# Designing a minibinder against NrdR

Target, the transcriptional repressor NrdR from Pseudomonadota: MNCPYCGYRDSQVIDSRTSDEGTTVRRRRKCPKCDSRFTTYEKVALSIPVLIKKDGLTRVPYSQEKLRNSMQLALRKRPIKADLLEEAIDRIERNLKLRKEKEISTKEVGKLVMGELRKLDSVAYLRFASVYFNYSKPEDFTEALKKLGDVLEREKSK

Starting minibinder: GEPPSVGSYFRHLGKLGEDTDDDFEEFVELLKEYVEAKSAKAARKASEKIADFVAKKMKEPYPEFKEPAKEPDFQKFLRSLEKKEKILANQ

Predicted starting complex, target first:
């Protein structure tokens, strides 16, 4: 680790501690050239799996922009703040980064999106689900709404 | 082409086109009323509102579609809606 004060290409670790959750290693370092002390934080570098499209053959990299655009389309004209959408995207990405598989179906991403949209707006949830699952019958819509209603009833009873 | 069906309407409604935003929102509110109905009378009223809404919307883009209520798939849809009223009437 280069010294941030004098540029020397080495530093000595004099202390290491984990965060309370064990997700970050905090290291205290000392430059042997200028004696400056500084702190570094180390985190696990995780990547999102490659996506397998519905045909089971096509592989594409995950795109945050595509995810955001699809969620924004479902939320069109809905009174949902951009901050809430960005937090939902962050939660989806955290989930995907913890996947052990090197490849994951776009259907799995769609399930995560629906889980977030259900928390944000029931209209947006149903709009996304209708396109994603190709709803074509009224039973498809009533079944999706009944499942949403069951979740809302459980939340009220807490 | 072939005349519109209940299925073709629901596929159209499920698209994310801007022209369906208000219709989709209205449809979801009618569905919420139906799902939340707790009496046979409320279930019947909600079912009638959904049926009227769907019939009206099937006619709007297809003015030659004169009698949606006589179509076999619309009749099947109506019977599926009446199911909740019948269940609640037996309580």
């Amino acid at each position: 680790m280069n010294c941030p004060y004098c540029g020397y290409r080495d530093s000595q670790v004099i202390d290491s501690r984990t965060s309370d959750e064990g997700t970050t290693v905090r290291r205290r370092r000392k430059c042997p050239k200028c004696d400056s002390r500084f702190t570094t934080y180390e985190k696990v570098a995780l990547s999102i799996p490659v996506l397998i499209k519905k045909d089971g053959l096509t592989r594409v990299p995950y795109s945050q922009e595509k995810l955001r655009n699809s969620m924004q389309l479902a939320l069109r004209k809905r009174p949902i703040k951009a901050d809430l959408l960005e937090e939902a995207i962050d939660r989806i990405e955290r989930n995907l980064k913890l996947r052990k598989e090197k490849e994951i179906s776009t259907k799995e991403v769609g399930k995560l999106v629906m889980g977030e949209l259900r928390k944000l707006d029931s209209v947006a949830y149903l709009r996304f689900a209708s396109v994603y699952f190709n709803y074509s019958k009224p039973e498809d819509f009533t079944e999706a709404l009944k499942k949403l209603g069951d979740v809302l009833e459980r939340e009220k009873s807490k | 082409g072939e005349p519109p069906s209940v299925g073709s309407y629901f596929r159209h409604l499920g698209k994310l086109g801007e022209d369906t935003d208000d219709d989709f929102e209205e449809f979801v509110e009618l569905l919420k009323e139906y799902v939340e109905a707790k009496s046979a009378k409320a279930a019947r009223k909600a079912s009638e509102k959904i049926a009227d809404f769907v019939a009206k919307k099937m006619k709007e883009p297809y003015p030659e579609f004169k009698e949606p209520a006589k179509e076999p798939d619309f009749q099947k849809f109506l019977r599926s809606l009446e199911k909740k009223e019948k269940i609640l009437a037996n309580q």

All structures and changes in binding described here come from computation, not from experiment.

## The binder's loop and surrounding helices

Step 1. What do the swaps G7A, G17F and K32H do to the starting binder? G7 in helix 1 grazes target S136, and G17 in the loop hydrogen-bonds through its backbone to target R76. K32 in helix 2 hydrogen-bonds to target S122 and lies against L145.

Prediction: Binding is reduced, and the complex cannot be modelled reliably. Added bulk or the loss of lysine's reach could be responsible, but the swaps cannot be separated. The starting design remains the template, the best design so far, on which each step builds.

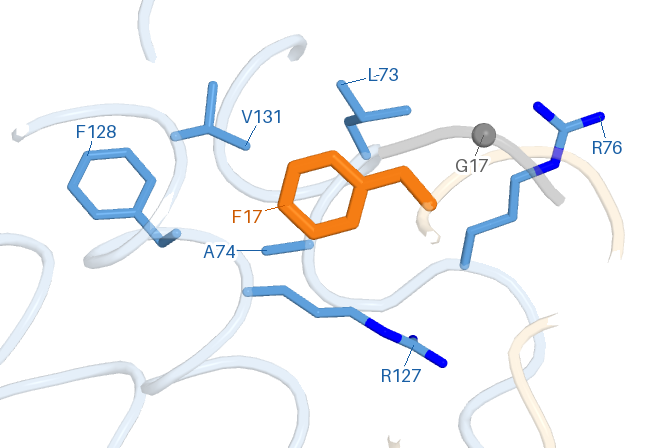
G17F near target R76, R127 and V131, with the old side chain gray, the new one orange and target residues blue. Throughout, dashed lines are the polar contacts of just the one model drawn; the text goes by what most predictions agree on, which may be fewer bonds.

Step 2. How does K84F fare? This helix 4 lysine has no lasting contact with the target.

Prediction: The variant is inferior by the score, and its placement is uncertain. The contacts do not explain why.

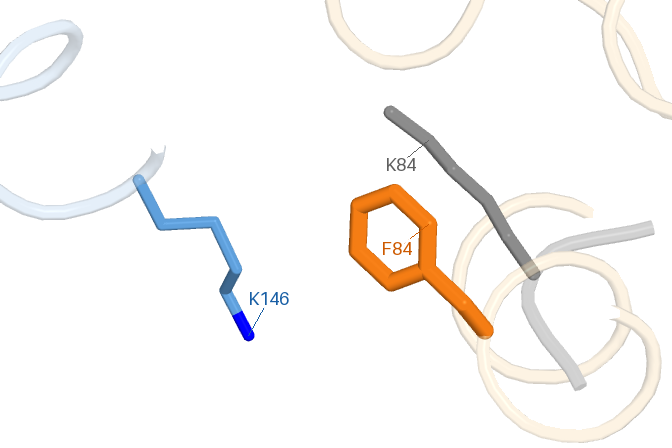
K84F overlaid on the template's pose, near target K146.

Step 3. What follows from L31R? L31 in helix 2 rests against target F141 and L145.

Prediction: Affinity falls sharply, with no dependable model of the complex. Arginine probably brings a charge into a hydrophobic patch that cannot compensate for it.

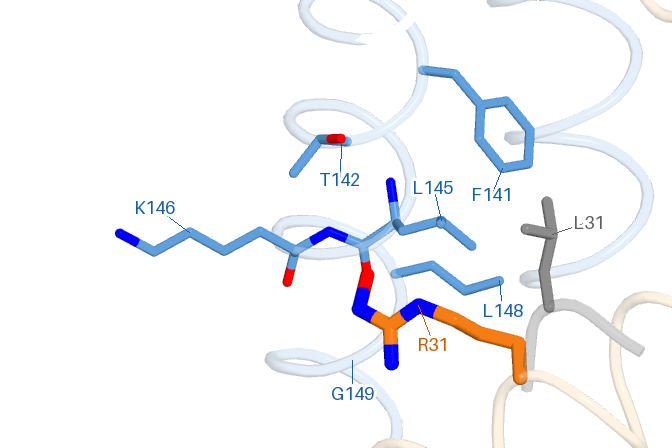
L31R beside target F141, L145 and L148.

Step 4. What does G17E do? The loop glycine offers only its backbone hydrogen bond to target R76.

Prediction: Affinity rises, and G17E enters the template. E17 keeps that bond and adds a backbone bond to target R127. Its negative charge may suit these basic surroundings, although it forms no steady salt bridge.

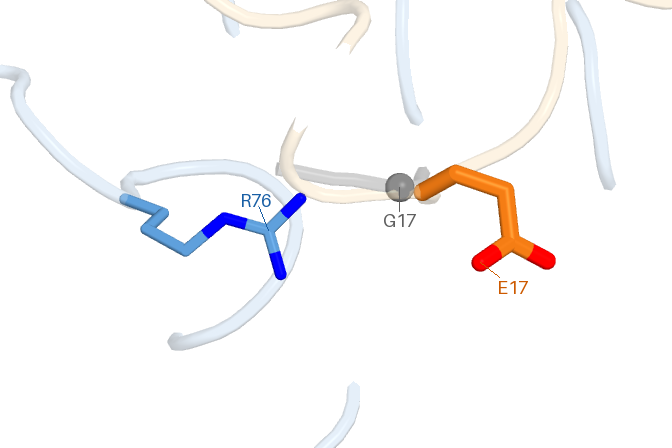
G17E beside target R76.

## Along the binder's first two helices

Step 5. How do E18R, T20F and D22E act together? In helix 2, E18 leans on target R76, T20 hydrogen-bonds to target R127, and D22 forms a salt bridge with target K77.

Prediction: The combination is deleterious. R18 only brushes target R76 and K77, while F20 and E22 make no lasting contact. Binder L16 also loses its backbone bond to R76. The swaps seem to loosen the polar network, though their shares are unknown.

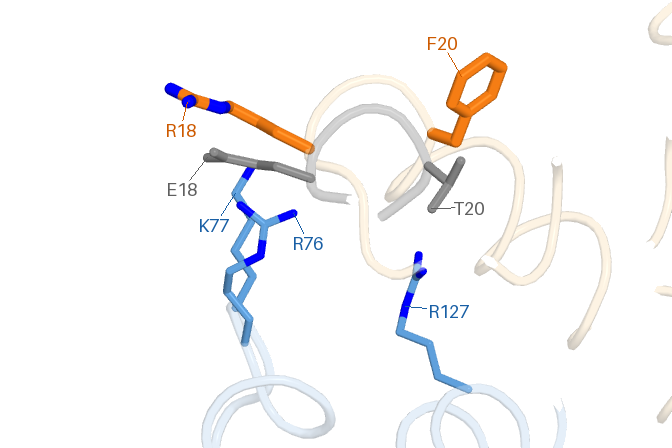
E18R and T20F near target R76, K77 and R127.

Step 6. What about G14S, E18D and Y34F? G14 in helix 1 makes a backbone hydrogen bond to target S130, and E18 touches target R76. Y34 in helix 2 has no steady partner.

Prediction: Binding is reduced. D18 gains a salt bridge to R76, but S14 loses the backbone bond and only skims target S130 and V131, while F34 stays unengaged. A new salt bridge does not guarantee a better design overall.

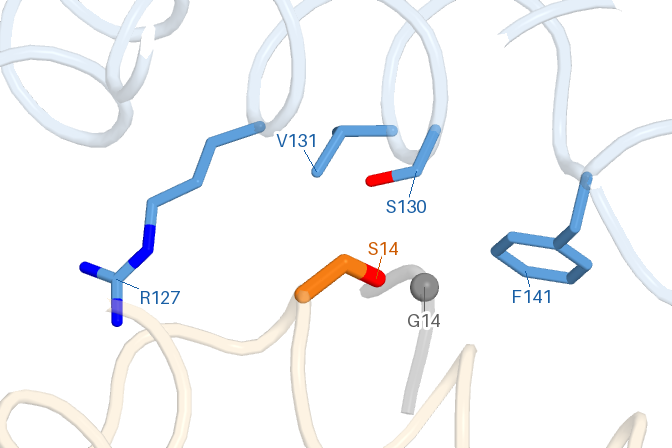
G14S near target R127, S130 and V131.

Step 7. What happens with F10Y, E25R and V28A? F10 in helix 1 sits against target P138 and F141. In helix 2, E25 forms a salt bridge with target R78, and V28 meets target V123 and L126.

Prediction: Affinity drops steeply, and no trustworthy pose emerges. A hydroxyl in a hydrophobic contact, an arginine facing another arginine and a cavity left by alanine are all plausible causes.

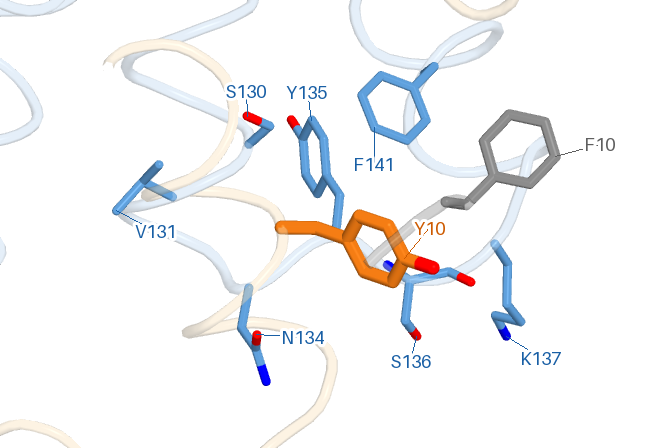
F10Y overlaid on the template's pose, near target S130, K137 and F141.

Step 8. What does E25Q do on its own? The swap removes the charge that pairs with target R78.

Prediction: Binding is improved, and the template takes on E25Q. Q25 hydrogen-bonds to R78, and new contacts join binder F10 to target K137, binder K32 to target L148, and binder Y34 to target L145. Glutamine may keep a useful polar contact at a lower cost of shedding water.

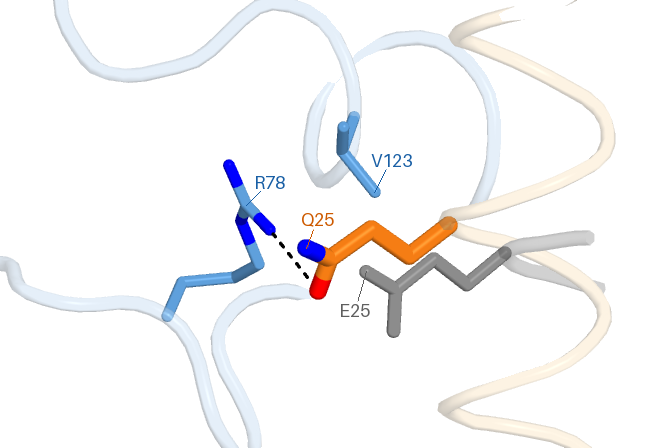
E25Q beside target R78 and V123.

Step 9. How does F24M compare? The ring of F24 in helix 2 lies across target V123, L126 and R127.

Prediction: The swap is deleterious. M24 touches L126 and R127 but misses V123, and farther along helix 2, contacts with target L148 and L152 disappear. A flexible methionine probably fills this site less well than a broad ring.

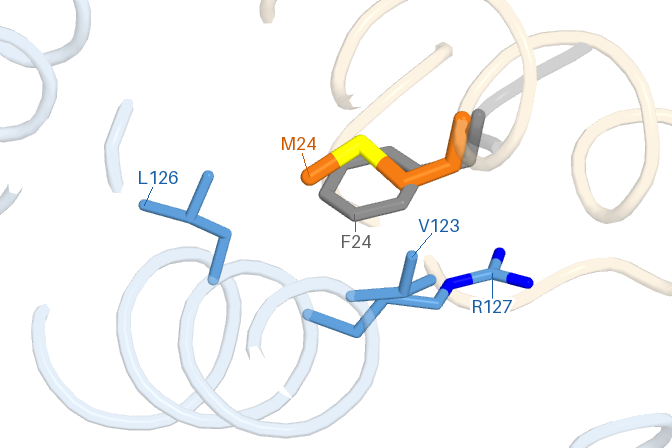
F24M against target V123, L126 and R127.

Step 10. What comes of E17D, L31K and Y34R? E17 bonds through its backbone to target R76. L31 contacts target F141 and L145, and Y34 now also touches L145.

Prediction: The variant is far inferior by the score, and its pose is unreliable. As in step 3, a positive charge at position 31 is a likely culprit, though the other swaps may contribute.

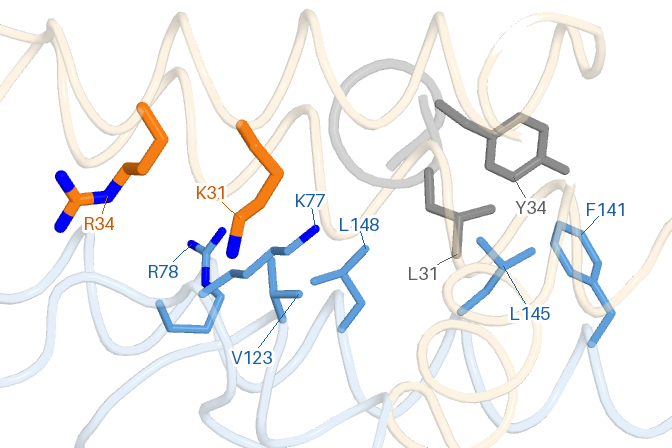
L31K and Y34R overlaid on the template's pose, with target V123, F141 and L145 among the residues drawn.

## The binder's helix 4

Step 11. Does S80T matter? S80 lightly touches target F141 and T142.

Prediction: Binding is essentially unchanged, so the template keeps serine. T80 only grazes T142, suggesting that an extra methyl group has little to engage at this edge.

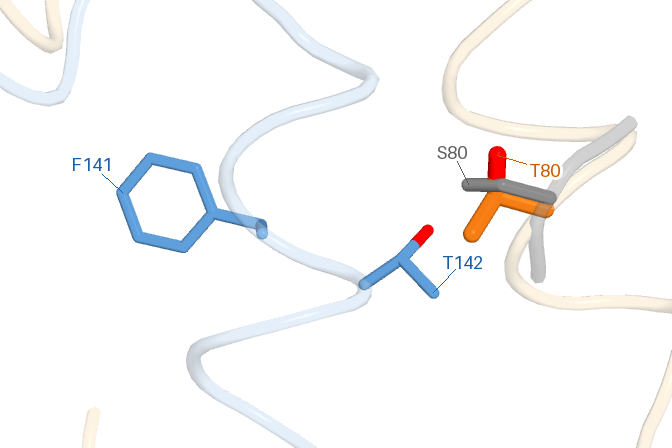
S80T near target F141 and T142.

Step 12. And L81N, next door? L81 nestles against target F141.

Prediction: Affinity falls greatly. N81 holds no steady contact, and the binder shifts, gaining some contacts while its V6, L16 and K32 lose hold of target P138, V131 and L148, respectively. Leucine likely provides hydrophobic support that a small polar amide cannot.

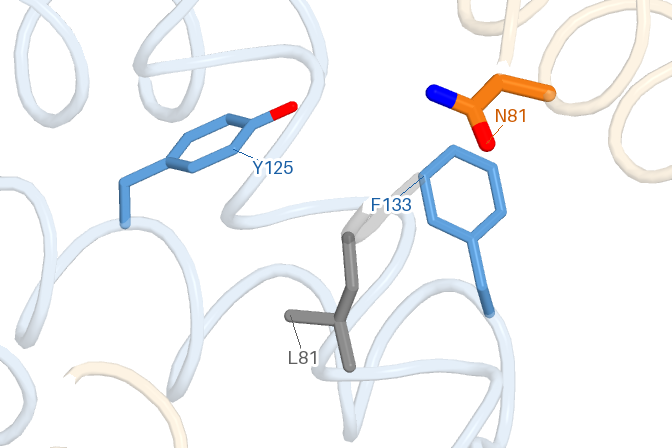
L81N near target Y125 and F133, with the old binder overlaid on the new pose.

## Around the target's R76 and R127

Step 13. What does a different ring do in F24H? F24 spans target V123, L126 and R127.

Prediction: The swap is strongly deleterious. Of these partners, H24 keeps only R127. Binder T20 loses its hydrogen bond to R127, and binder L31 parts from target F141. Together with step 9, this suggests the site needs both the breadth and the hydrophobicity of phenylalanine.

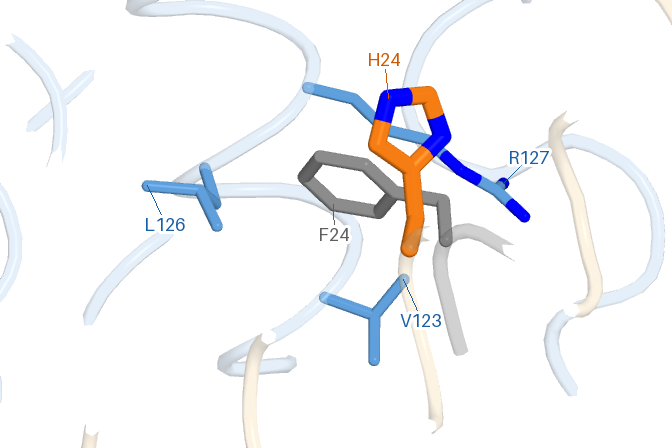
F24H against target V123, L126 and R127.

Step 14. How do R11K, E18M and F24L fare? R11 in helix 1 touches target S136 and hydrogen-bonds to its backbone. E18 rests on target R76, and F24 covers target V123, L126 and R127.

Prediction: Binding is greatly reduced, and the binder cannot be placed with confidence. Losing the ring at 24 fits the earlier results, but its effect is not isolated here.

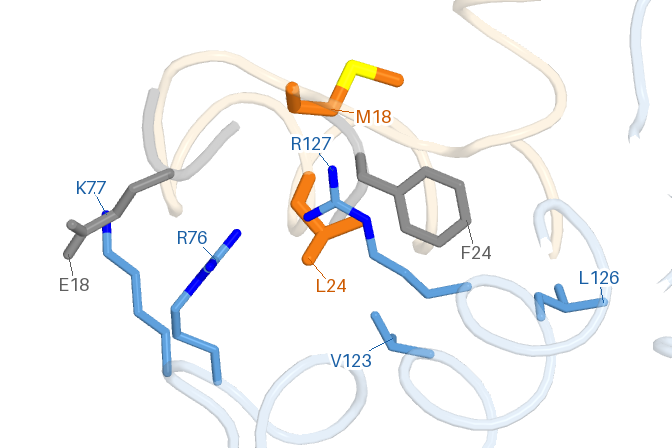
F24L and E18M overlaid on the template's pose, near target R76, V123, L126 and R127.

Step 15. What is the effect of D21L? D21 in helix 2 forms salt bridges with target R76 and R127 and touches K77.

Prediction: Affinity falls a long way. L21 touches the same residues but cannot pair with their charges, and binder L16 and E17 lose their backbone bonds to R76. A new salt bridge from binder E18 to R76 does not compensate. The aspartate probably organizes this basic cluster.

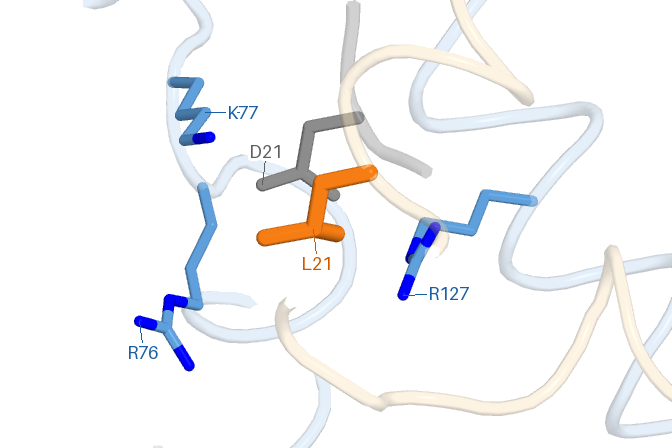
D21L among target R76, K77 and R127.

Step 16. What about L13E? L13 in helix 1 makes only glancing contact with target R127.

Prediction: The design is far inferior by the score, with no reliable pose. Target contacts do not explain this, though the leucine may support the binder's own fold.

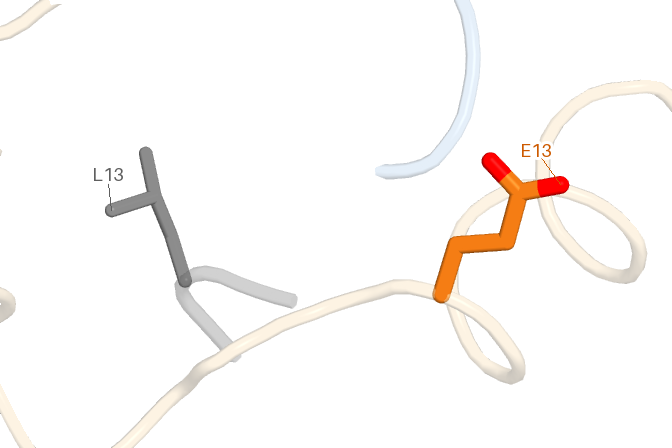
L13E overlaid on the template's pose, with no target residue close enough to draw.

Step 17. What does the charge reversal E18K do? E18 lies against target R76.

Prediction: Binding is reduced. K18 still touches R76, but binder E17 loses its backbone bond there. Contacts also rearrange farther away, with binder F24 trading target V123 for F141. A positive charge probably sits poorly beside the arginine, which also fits step 5.

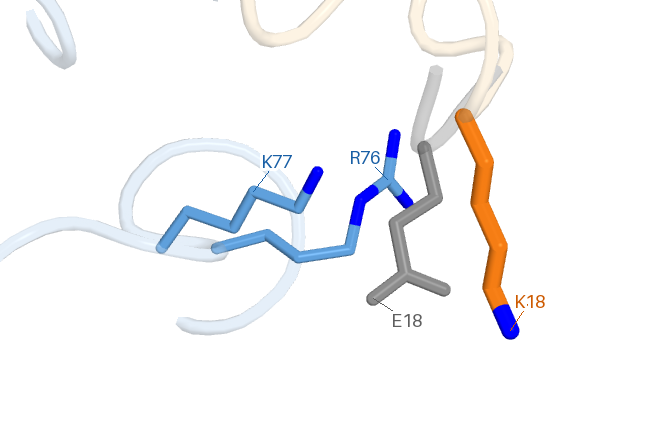
E18K beside target R76 and K77.

## The binder's helices 3 and 4

Step 18. How do P61K, F77Q and S80T act together? P61 in helix 3 has no steady target contact. In helix 4, F77 rests on target F141, and S80 brushes target F141 and T142.

Prediction: The combination is beneficial, and all three swaps join the template. K61 makes no lasting contact, Q77 grazes target K137 and P138, and T80 skims P138 and E139. The pose shifts: binder F10 gains target S136 and P138, and binder K15 makes a backbone bond to target R127, while binder V6, R11 and L16 give up some contacts. The gain may come from this reseating. S80T alone was neutral, and neither of the other swaps is isolated.

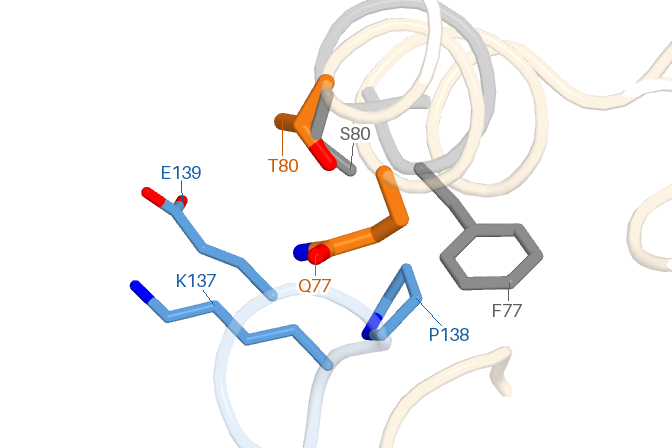
F77Q and S80T near target K137, P138 and E139, with the old binder overlaid on the new pose.

## What NrdR wants from a binder

The best design carries G17E, E25Q, P61K, F77Q and S80T. It is far superior to the start by the score, and its interface is modelled with confidence.

Final minibinder: GEPPSVGSYFRHLGKLEEDTDDDFQEFVELLKEYVEAKSAKAARKASEKIADFVAKKMKEKYPEFKEPAKEPDFQKQLRTLEKKEKILANQ

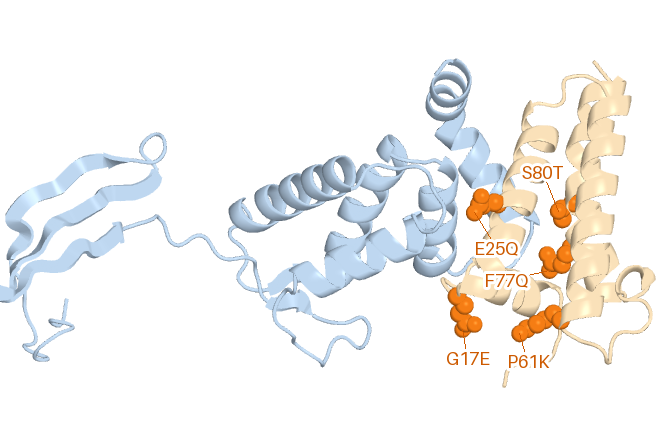
The final complex, with the target pale blue, the binder pale orange and side chains that differ from the start as orange spheres.

The predictions favor a hydrophobic face set against target V123, L126, P138, F141 and L145. On the binder, that means phenylalanine at 24 and leucine at 31 and 81, each supported by single swaps. F10, F27, V28 and V35 complete this face in the model, though none is tested alone.

Against target R76, K77 and R127, the predictions favor acidic binder residues: aspartate at 21, glutamate rather than glycine at 17, and glutamate rather than lysine at 18. Backbone hydrogen bonds from binder positions 15 to 17 accompany them. Opposite target R78, neutral glutamine at 25 does better than glutamate, so not every basic residue needs a salt bridge.

The predictions disfavor positive charge at binder positions 18 and 31, a narrower or more polar side chain at 24, a hydrophobic one at 21 and a small polar one at 81. They also favor keeping binder L13 and K84, even though these hardly meet the target.